How does a small protein take hold of a surface that is partly exposed backbone, partly hydrocarbon and partly charge? Backbone groups need hydrogen-bond partners in the right geometry, nonpolar side chains need covering, and charges are costly to take out of water. Our site posed all of these problems across its strands and neighboring helices. It belongs to coenzyme PQQ synthesis protein D (PqqD) from Ancylobacter.

The target sequence was: MPLSPSSEVVRRPHPLEAAIGDTQVLLDVEQGLYFGLNAVAISIWQRLDQPIRVSDLCGSLKAEYEGEEARIEAEVFAFLAQLEAQNLIDVSG

We began with this 80-residue minibinder: EPKKEPKKDPNAIFGGSYYGLNFRFSRKEVEKLFYRIKSPKFRSELLSAVIKLDEEAGNYKFAKKVKKLKKKFEKLDALQ

The two are predicted to dock like this:
Amino acid sequence: MPLSPSSEVVRRPHPLEAAIGDTQVLLDVEQGLYFGLNAVAISIWQRLDQPIRVSDLCGSLKAEYEGEEARIEAEVFAFLAQLEAQNLIDVSG
Amino acid sequence: EPKKEPKKDPNAIFGGSYYGLNFRFSRKEVEKLFYRIKSPKFRSELLSAVIKLDEEAGNYKFAKKVKKLKKKFEKLDALQ
């Protein structure tokens, strides 16, 4: 499902999680893969606990972080695409 | 609430963006990856996280292997 501003996204419940400092480590048990999320990625990941529209997620990040809004939107979309490619989120809508 | 400035993660293993994955690796890559980590503190913490996660997942044999790897690095670091 291609991502768009109207898409809804939610994290999949299967990865196990551990925090180390400013990094969160995820283990996808089925794939045997470990992922590290930086501080901004953790902020996004936490907001994906419940289904959220991509446009609303971008709005939250624009309110939280300094930077050009178009750049923030592009970075959020790129990260969500990474998560989708790794089967870490579900996309609907 | 004051806005935050996003920063590249100094612990990124594969070069970082402001928003994204710091790293991605498989169990087969664990030993090779950790020799590339420059910070002994971060390496030790990441090894502990891998152990914790694999024990939680029931992968006790692999967790034991990682515990041995962690002890190897502790000995190497003590030679400094």
């Amino acid at each position: 499902m291609p991502l768009s501003p109207s898409s809804e996204v939610v994290r999949r419940p299967h990865p196990l999680e551990a925090a180390i400092g400013d990094t969160q480590v995820l283990l996808d048990v089925e794939q045997g893969l470990y992922f590290g999320l930086n501080a901004v990625a953790i902020s996004i990941w936490q907001r994906l606990d419940q289904p959220i529209r991509v446009s609303d997620l971008c709005g939250s990040l624009k309110a939280e972080y300094e930077g050009e809004e178009a750049r923030i939107e592009a970075e959020v979309f790129a990260f969500l695409a990474q998560l989708e490619a790794q089967n870490l989120i579900d996309v609907s809508g | 609430e004051p806005k935050k400035e996003p920063k590249k993660d100094p612990n990124a293993i594969f070069g970082g963006s402001y928003y994204g994955l710091n790293f991605r690796f498989s169990r087969k890559e664990v030993e090779k990856l950790f020799y590339r980590i420059k910070s002994p503190k971060f390496r030790s913490e990441l090894l502990s996280a891998v152990i914790k996660l694999d024990e939680e997942a029931g992968n006790y044999k692999f967790a034991k292997k990682v515990k041995k790897l962690k002890k190897k690095f502790e000995k190497l670091d003590a030679l400094q």

Nothing here was measured: every structure and every effect on binding was a computational prediction.

In the starting model, a short binder strand, residues 22 to 25, paired with the target's backbone at Tyr34 and Gly36. The long loop before it ran along the target's helices, while the binder's second helix lay across the target's strands. A script chose the mutations, making each on the best design so far.

## Trial 1: P2A

P2A, near the binder's amino terminus, made the design less likely to bind, by the model, and was dropped. Neither proline nor alanine touched the target steadily. Nearby, binder Lys3 gave up its hydrogen bond to the backbone of target Lys62 and its contacts with Ala63 and Glu64, and binder Lys7 took them over. Proline restricts backbone motion, so removing it may have let the loop shift, though the contacts did not show why that should be worse.

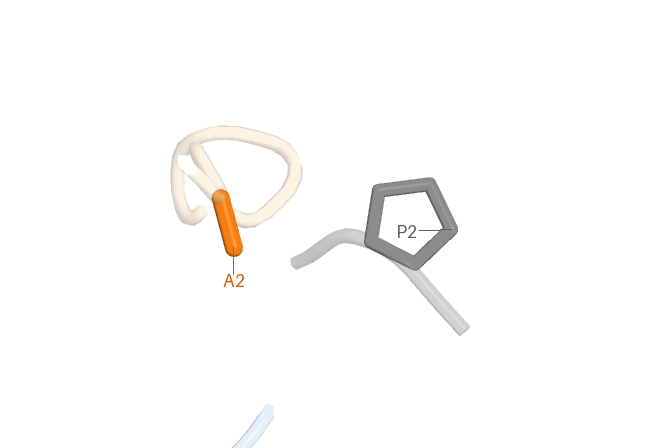
P2A, with the old binder laid onto the new pose, the old side chain gray and the new one orange; target residues, blue in close-ups, are too distant to appear here. The close-ups each come from a single predicted structure, whose polar contacts are dashed; the text counts only contacts that most of the models share.

## Trial 2: R27F

R27F, in the binder's first helix, brought a large predicted loss, so the arginine stayed. Arg27 had made a backbone hydrogen bond with target Gly32 and rested against Tyr34. Phenylalanine kept both interactions and added packing with target Leu27 and Gly32, while binder Tyr19 lost touch with target Ile72. These contacts did not explain so large a loss. Arginine's charge or its capacity for hydrogen bonding may have mattered more than the extra packing.

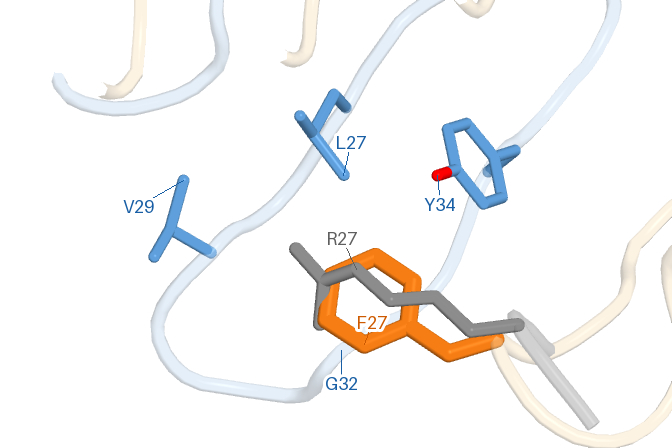
R27F beside target Leu27, Val29, Gly32 and Tyr34.

## Trial 3: F42V

With F42V, in the second helix, the model judged the design less likely to bind, and the mutation was set aside. Phe42 had leaned on target Ile20, whereas valine found no steady partner. Binder Phe23 also lost contact with target Thr23, and binder Arg27 lost its backbone bond to Gly32. Valine was probably too short to span the gap that the ring had filled.

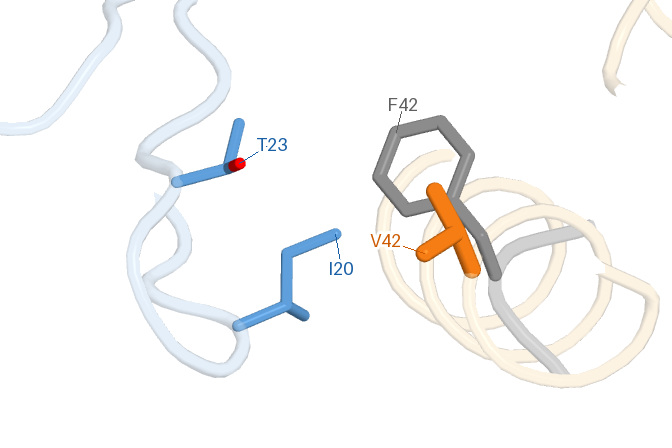
F42V with target Ile20 and Thr23.

## Trial 4: R24I

R24I, in the binder's strand, gave a predicted gain and became the best design so far. Arginine had lain against target Phe35. Isoleucine kept that contact and also reached Gln86, while binder Leu21 picked up target Leu37. Isoleucine branches close to the backbone, which favors an extended strand, and its nonpolar surface suits an aromatic neighbor. Either property could have contributed.

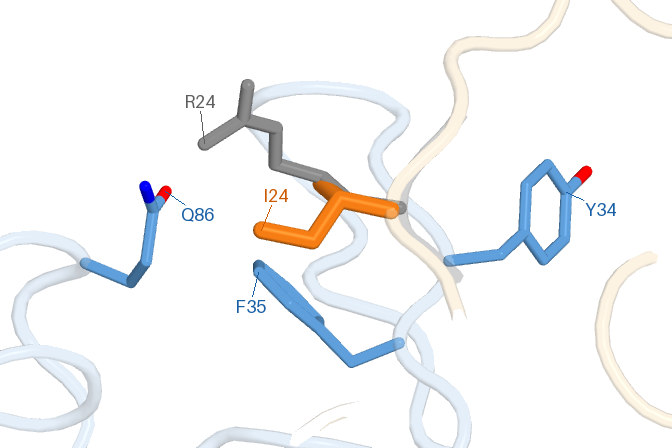
R24I near target Tyr34, Phe35 and Gln86.

## Trial 5: L53R

L53R, in the second helix, left the design far less likely to bind, by the model, and was discarded. Leu53 had nestled among target Leu16, Glu17, Ala18, Val25 and Leu27. Arginine still touched the leucines and hydrogen-bonded to the backbone of Glu17, but no longer covered Ala18 or Val25.

Elsewhere, binder Phe23 lost its packing with target Thr23, as did binder Asp54 with target Tyr34, and new hydrogen bonds from binder Arg27 did not make up the difference. The likely cost was placing a charge in a largely nonpolar patch that leucine had fitted well.

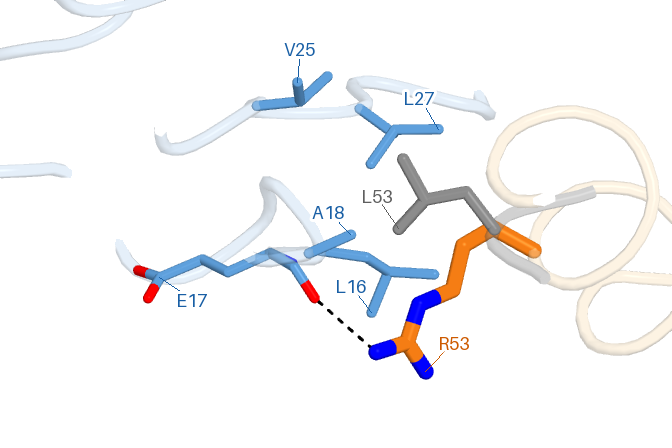
L53R among target Leu16, Glu17, Ala18, Val25 and Leu27.

## Trial 6: E56A

E56A, one turn farther along that helix, left predicted binding about the same and was not kept. Glutamate had only grazed target Leu16 and Glu17, and alanine just brushed Leu16. This position seemed to lie at the rim of the interface, where trimming the side chain removed little of value.

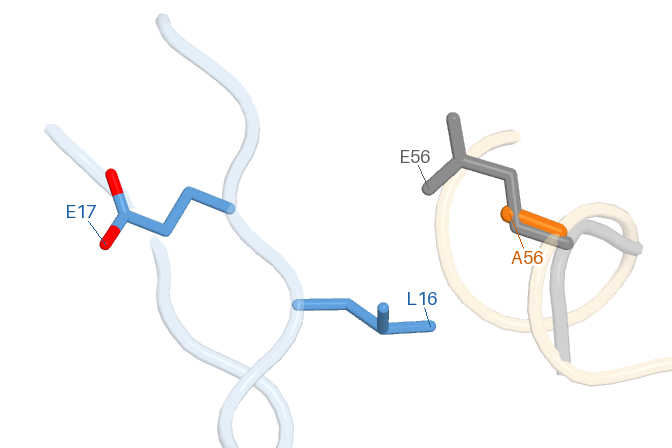
E56A alongside target Leu16 and Glu17.

## Trial 7: R27N

R27N, back in the first helix, produced a large predicted loss and was rejected. Where arginine had engaged target Gly32 and Tyr34, asparagine held no steady contact. The backbone bond from binder Gly20 to target Asn38 disappeared too, as did the contact between binder Ala57 and target Val29. Losses so far apart suggested that the binder had shifted on the target. Polarity alone was apparently no substitute for arginine's long, charged side chain.

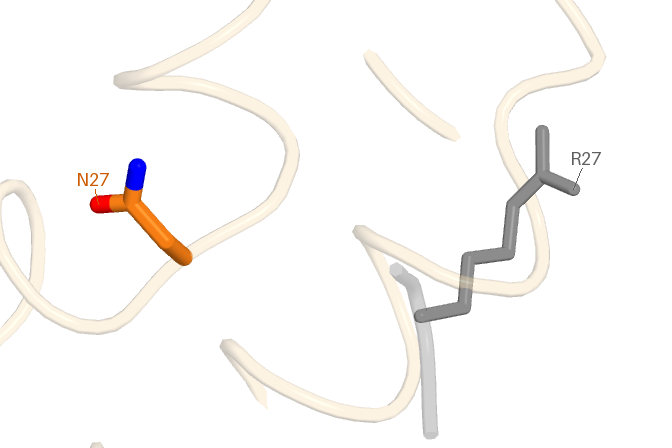
R27N, with the old binder laid onto the new pose and no target residue near enough to draw.

## Trial 8: E45D

After E45D, in the second helix, the design was about as likely to bind as before, by the model, so Glu45 remained. Both side chains touched target Ile20, although the distant backbone bond between binder Gly20 and target Asn38 was lost. Aspartate carries the same charge on a chain one carbon shorter, and that reach appeared sufficient.

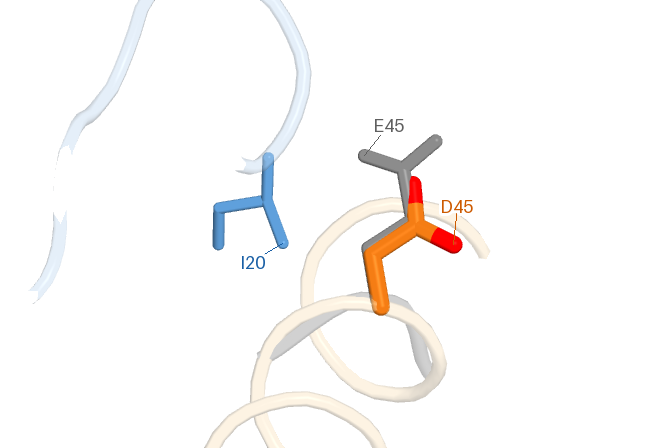
E45D next to target Ile20.

## Trial 9: V50I

V50I, in the middle of the second helix, yielded neither a predicted gain nor a loss, and valine was retained. Each residue sat against target Tyr34, and no other contacts changed. Isoleucine's extra carbon seemed to fit without finding anything new to cover.

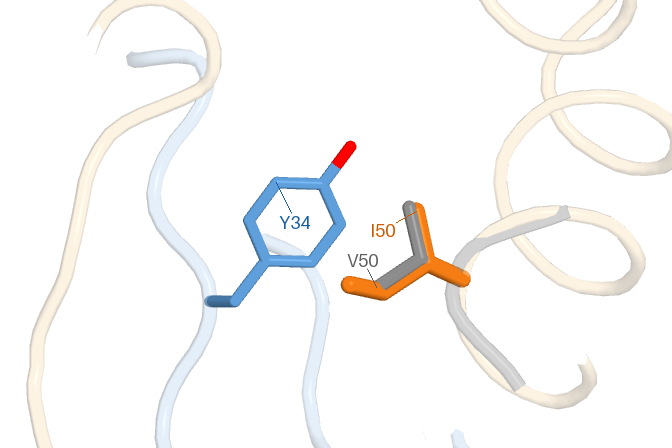
V50I next to target Tyr34.

## Trial 10: D54E

D54E, also in the second helix, made the design more likely to bind, by the model, and joined R24I in the best design so far. Like aspartate, glutamate both hydrogen-bonded to target Tyr34 and lay against it.

The differences appeared elsewhere. The backbone of binder Val50 gained a hydrogen bond to Tyr34, binder Arg27 gained one to the backbone of target Val29, and binder Tyr18 reached target Arg71. In exchange, Arg27 left the surface of Tyr34, and binder Gly20 lost its backbone bond with target Asn38. The longer acid may have preserved its own bond while letting its neighbors settle more favorably.

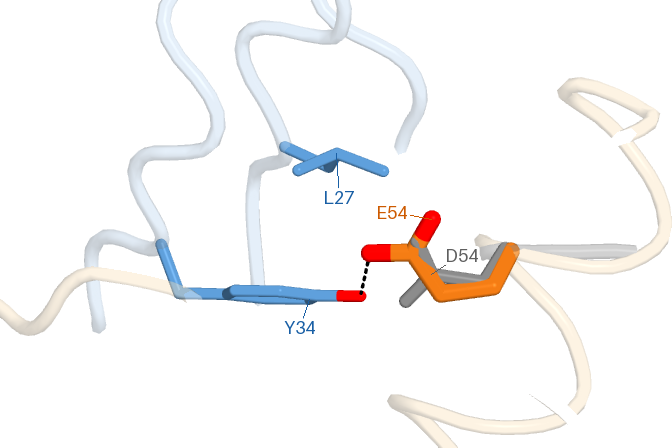
D54E with target Leu27 and Tyr34.

## Trial 11: E5K

E5K, in the binder's long loop, made no appreciable difference to predicted binding and was not carried forward. Glu5 had sat close to the like charge of target Glu66, and lysine made contact with that residue instead. Reversing the charge should have eased repulsion, but on a loop that was probably well exposed, water may already have screened most of it.

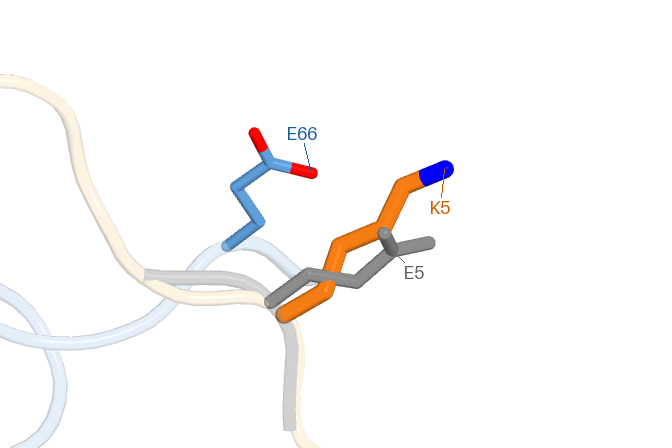
E5K beside target Glu66.

## Trial 12: Y18D

Y18D, later in the same loop, was about neutral in the model, and tyrosine stayed. Its ring had rested on target Arg71 and Glu75. Aspartate replaced that packing with a salt bridge to Arg71, while the backbone hydrogen bond to target Asn38 survived. One kind of interaction seemed to have been traded for another of similar worth.

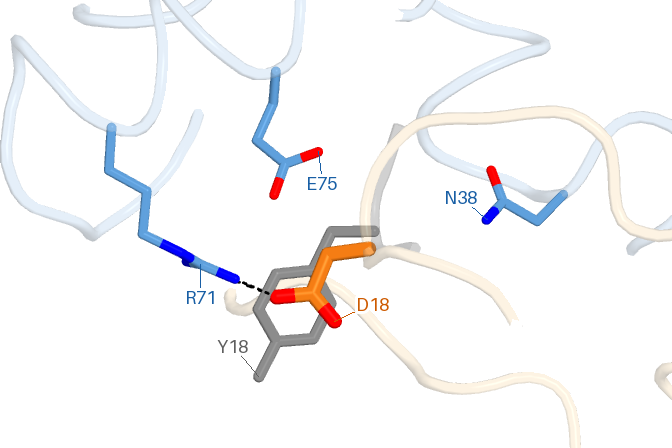
Y18D near target Asn38, Arg71 and Glu75.

## Trial 13: P6I

The loop mutation P6I left the design no more or less likely to bind, by the model, and was not adopted. Proline had touched target Tyr65, and isoleucine reached both Tyr65 and Val40. Meanwhile, binder Asp9 exchanged a hydrogen bond to target Thr23 for contact with Asn38, and binder Tyr18 lost target Arg71. Those rearrangements may have offset the added nonpolar contact.

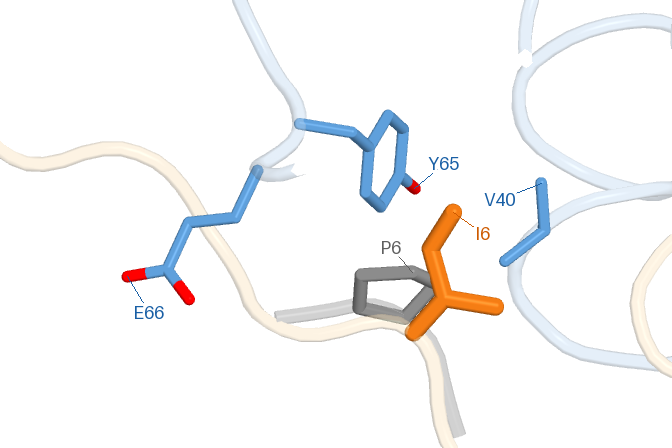
P6I with target Val40, Tyr65 and Glu66.

## Trial 14: F42I

F42I, in the second helix, resulted in a predicted loss, so phenylalanine was kept. Isoleucine did not hold the ring's contact with target Ile20 or settle on any other partner. Binder Phe23 also came away from target Thr23, and binder Leu46 from target Val25. Together with the valine result, this suggested that being nonpolar was insufficient here, and that phenylalanine's reach or flat shape mattered. Both replacements also branch near the backbone, which can be awkward in a helix.

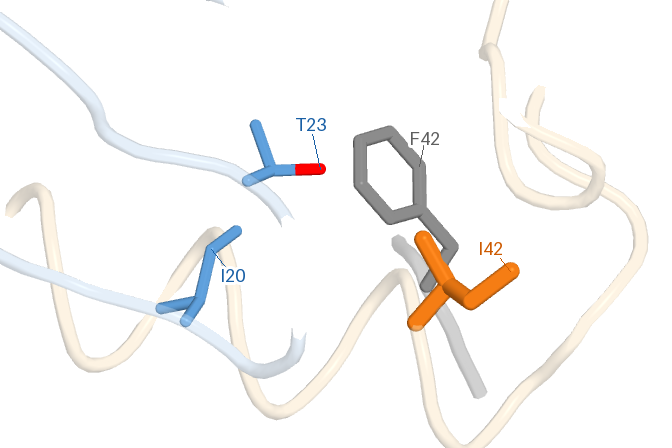
F42I with target Ile20 and Thr23.

## Trial 15: L21Y

With L21Y, just before the binder's strand, predicted binding held about level, and leucine remained. Leu21 had contacted target Phe35, Leu37, Phe79 and Gln82, and tyrosine kept them all and added Leu83. Hydrogen bonds formed from binder Gly20 to target Asn38 and from binder Asn22 to target Thr23, while binder Tyr18 lost target Arg71. There was room for a ring, but leucine may already have supplied most of the useful burial.

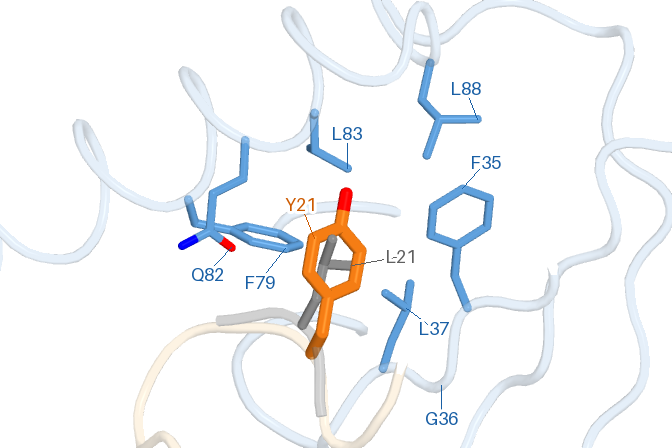
L21Y among target residues including Phe35, Leu37, Phe79, Gln82 and Leu83.

## Trial 16: R27F

R27F, now made on the design carrying Ile24 and Glu54, left it far less likely to bind, by the model, and was rejected. Here Arg27 had hydrogen-bonded to the backbone of target Val29, besides touching Gly32 and pairing with its backbone. The model could not place the variant with confidence, so there were no new contacts to interpret. Phenylalanine's side chain cannot supply that bond to Val29, but this was at most a partial explanation, since the same mutation had fared badly before the bond appeared.

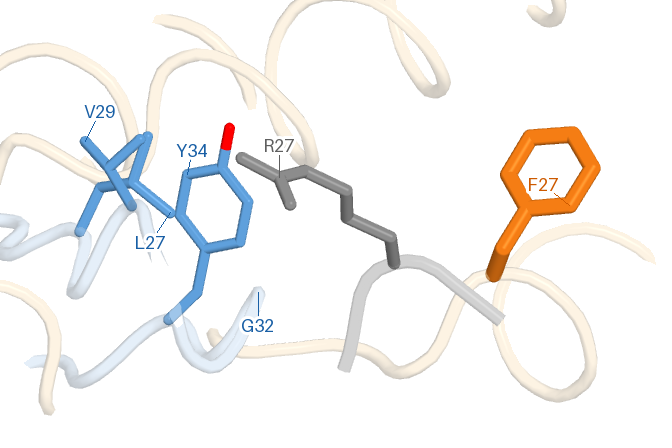
R27F, with the variant laid onto the earlier design's pose, beside target Leu27, Val29, Gly32 and Tyr34.

## The design and its lessons

The best design overall carried R24I and D54E. By the model it was more likely to bind than the starting design, and its interface was predicted with confidence.

Its sequence was: EPKKEPKKDPNAIFGGSYYGLNFIFSRKEVEKLFYRIKSPKFRSELLSAVIKLEEEAGNYKFAKKVKKLKKKFEKLDALQ

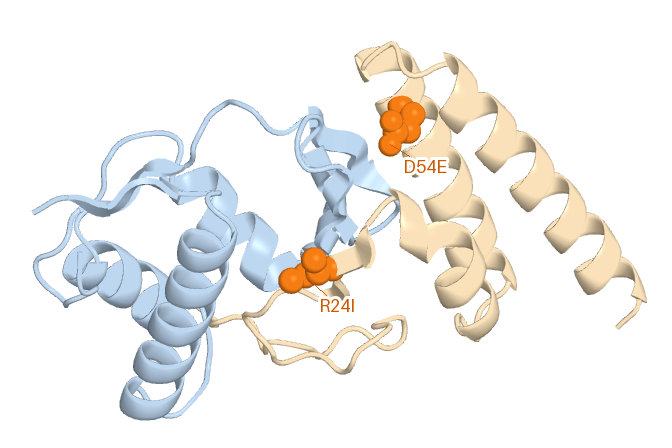
The whole final complex, with the target pale blue, the binder pale orange and the side chains changed by R24I and D54E as orange spheres.

So what did this target want? The predictions favored a binder strand paired with the target's backbone at Tyr34 and Gly36, with isoleucine preferred over arginine at binder position 24, against target Phe35. Target Tyr34 was a hub for binder Phe25, Val50, Leu53 and Glu54, and glutamate served better than aspartate as its hydrogen-bond partner.

They also favored keeping nonpolar leucine at binder position 53, over target Ala18 and Val25, the phenylalanine ring at 42, reaching target Ile20, and arginine at 27, beside target Val29 and Gly32. Binder position 21 covered the patch around target Phe35 and Phe79, where either leucine or tyrosine served. The mutations tried at binder positions 5, 6, 18, 45, 50 and 56 made little predicted difference, even when they added a contact or improved a charge pairing.

The changes to avoid, by the model, were arginine in the nonpolar patch at binder position 53, shorter branched side chains at 42, phenylalanine or asparagine at 27, and alanine in place of Pro2, even though that proline had no steady contact with the target.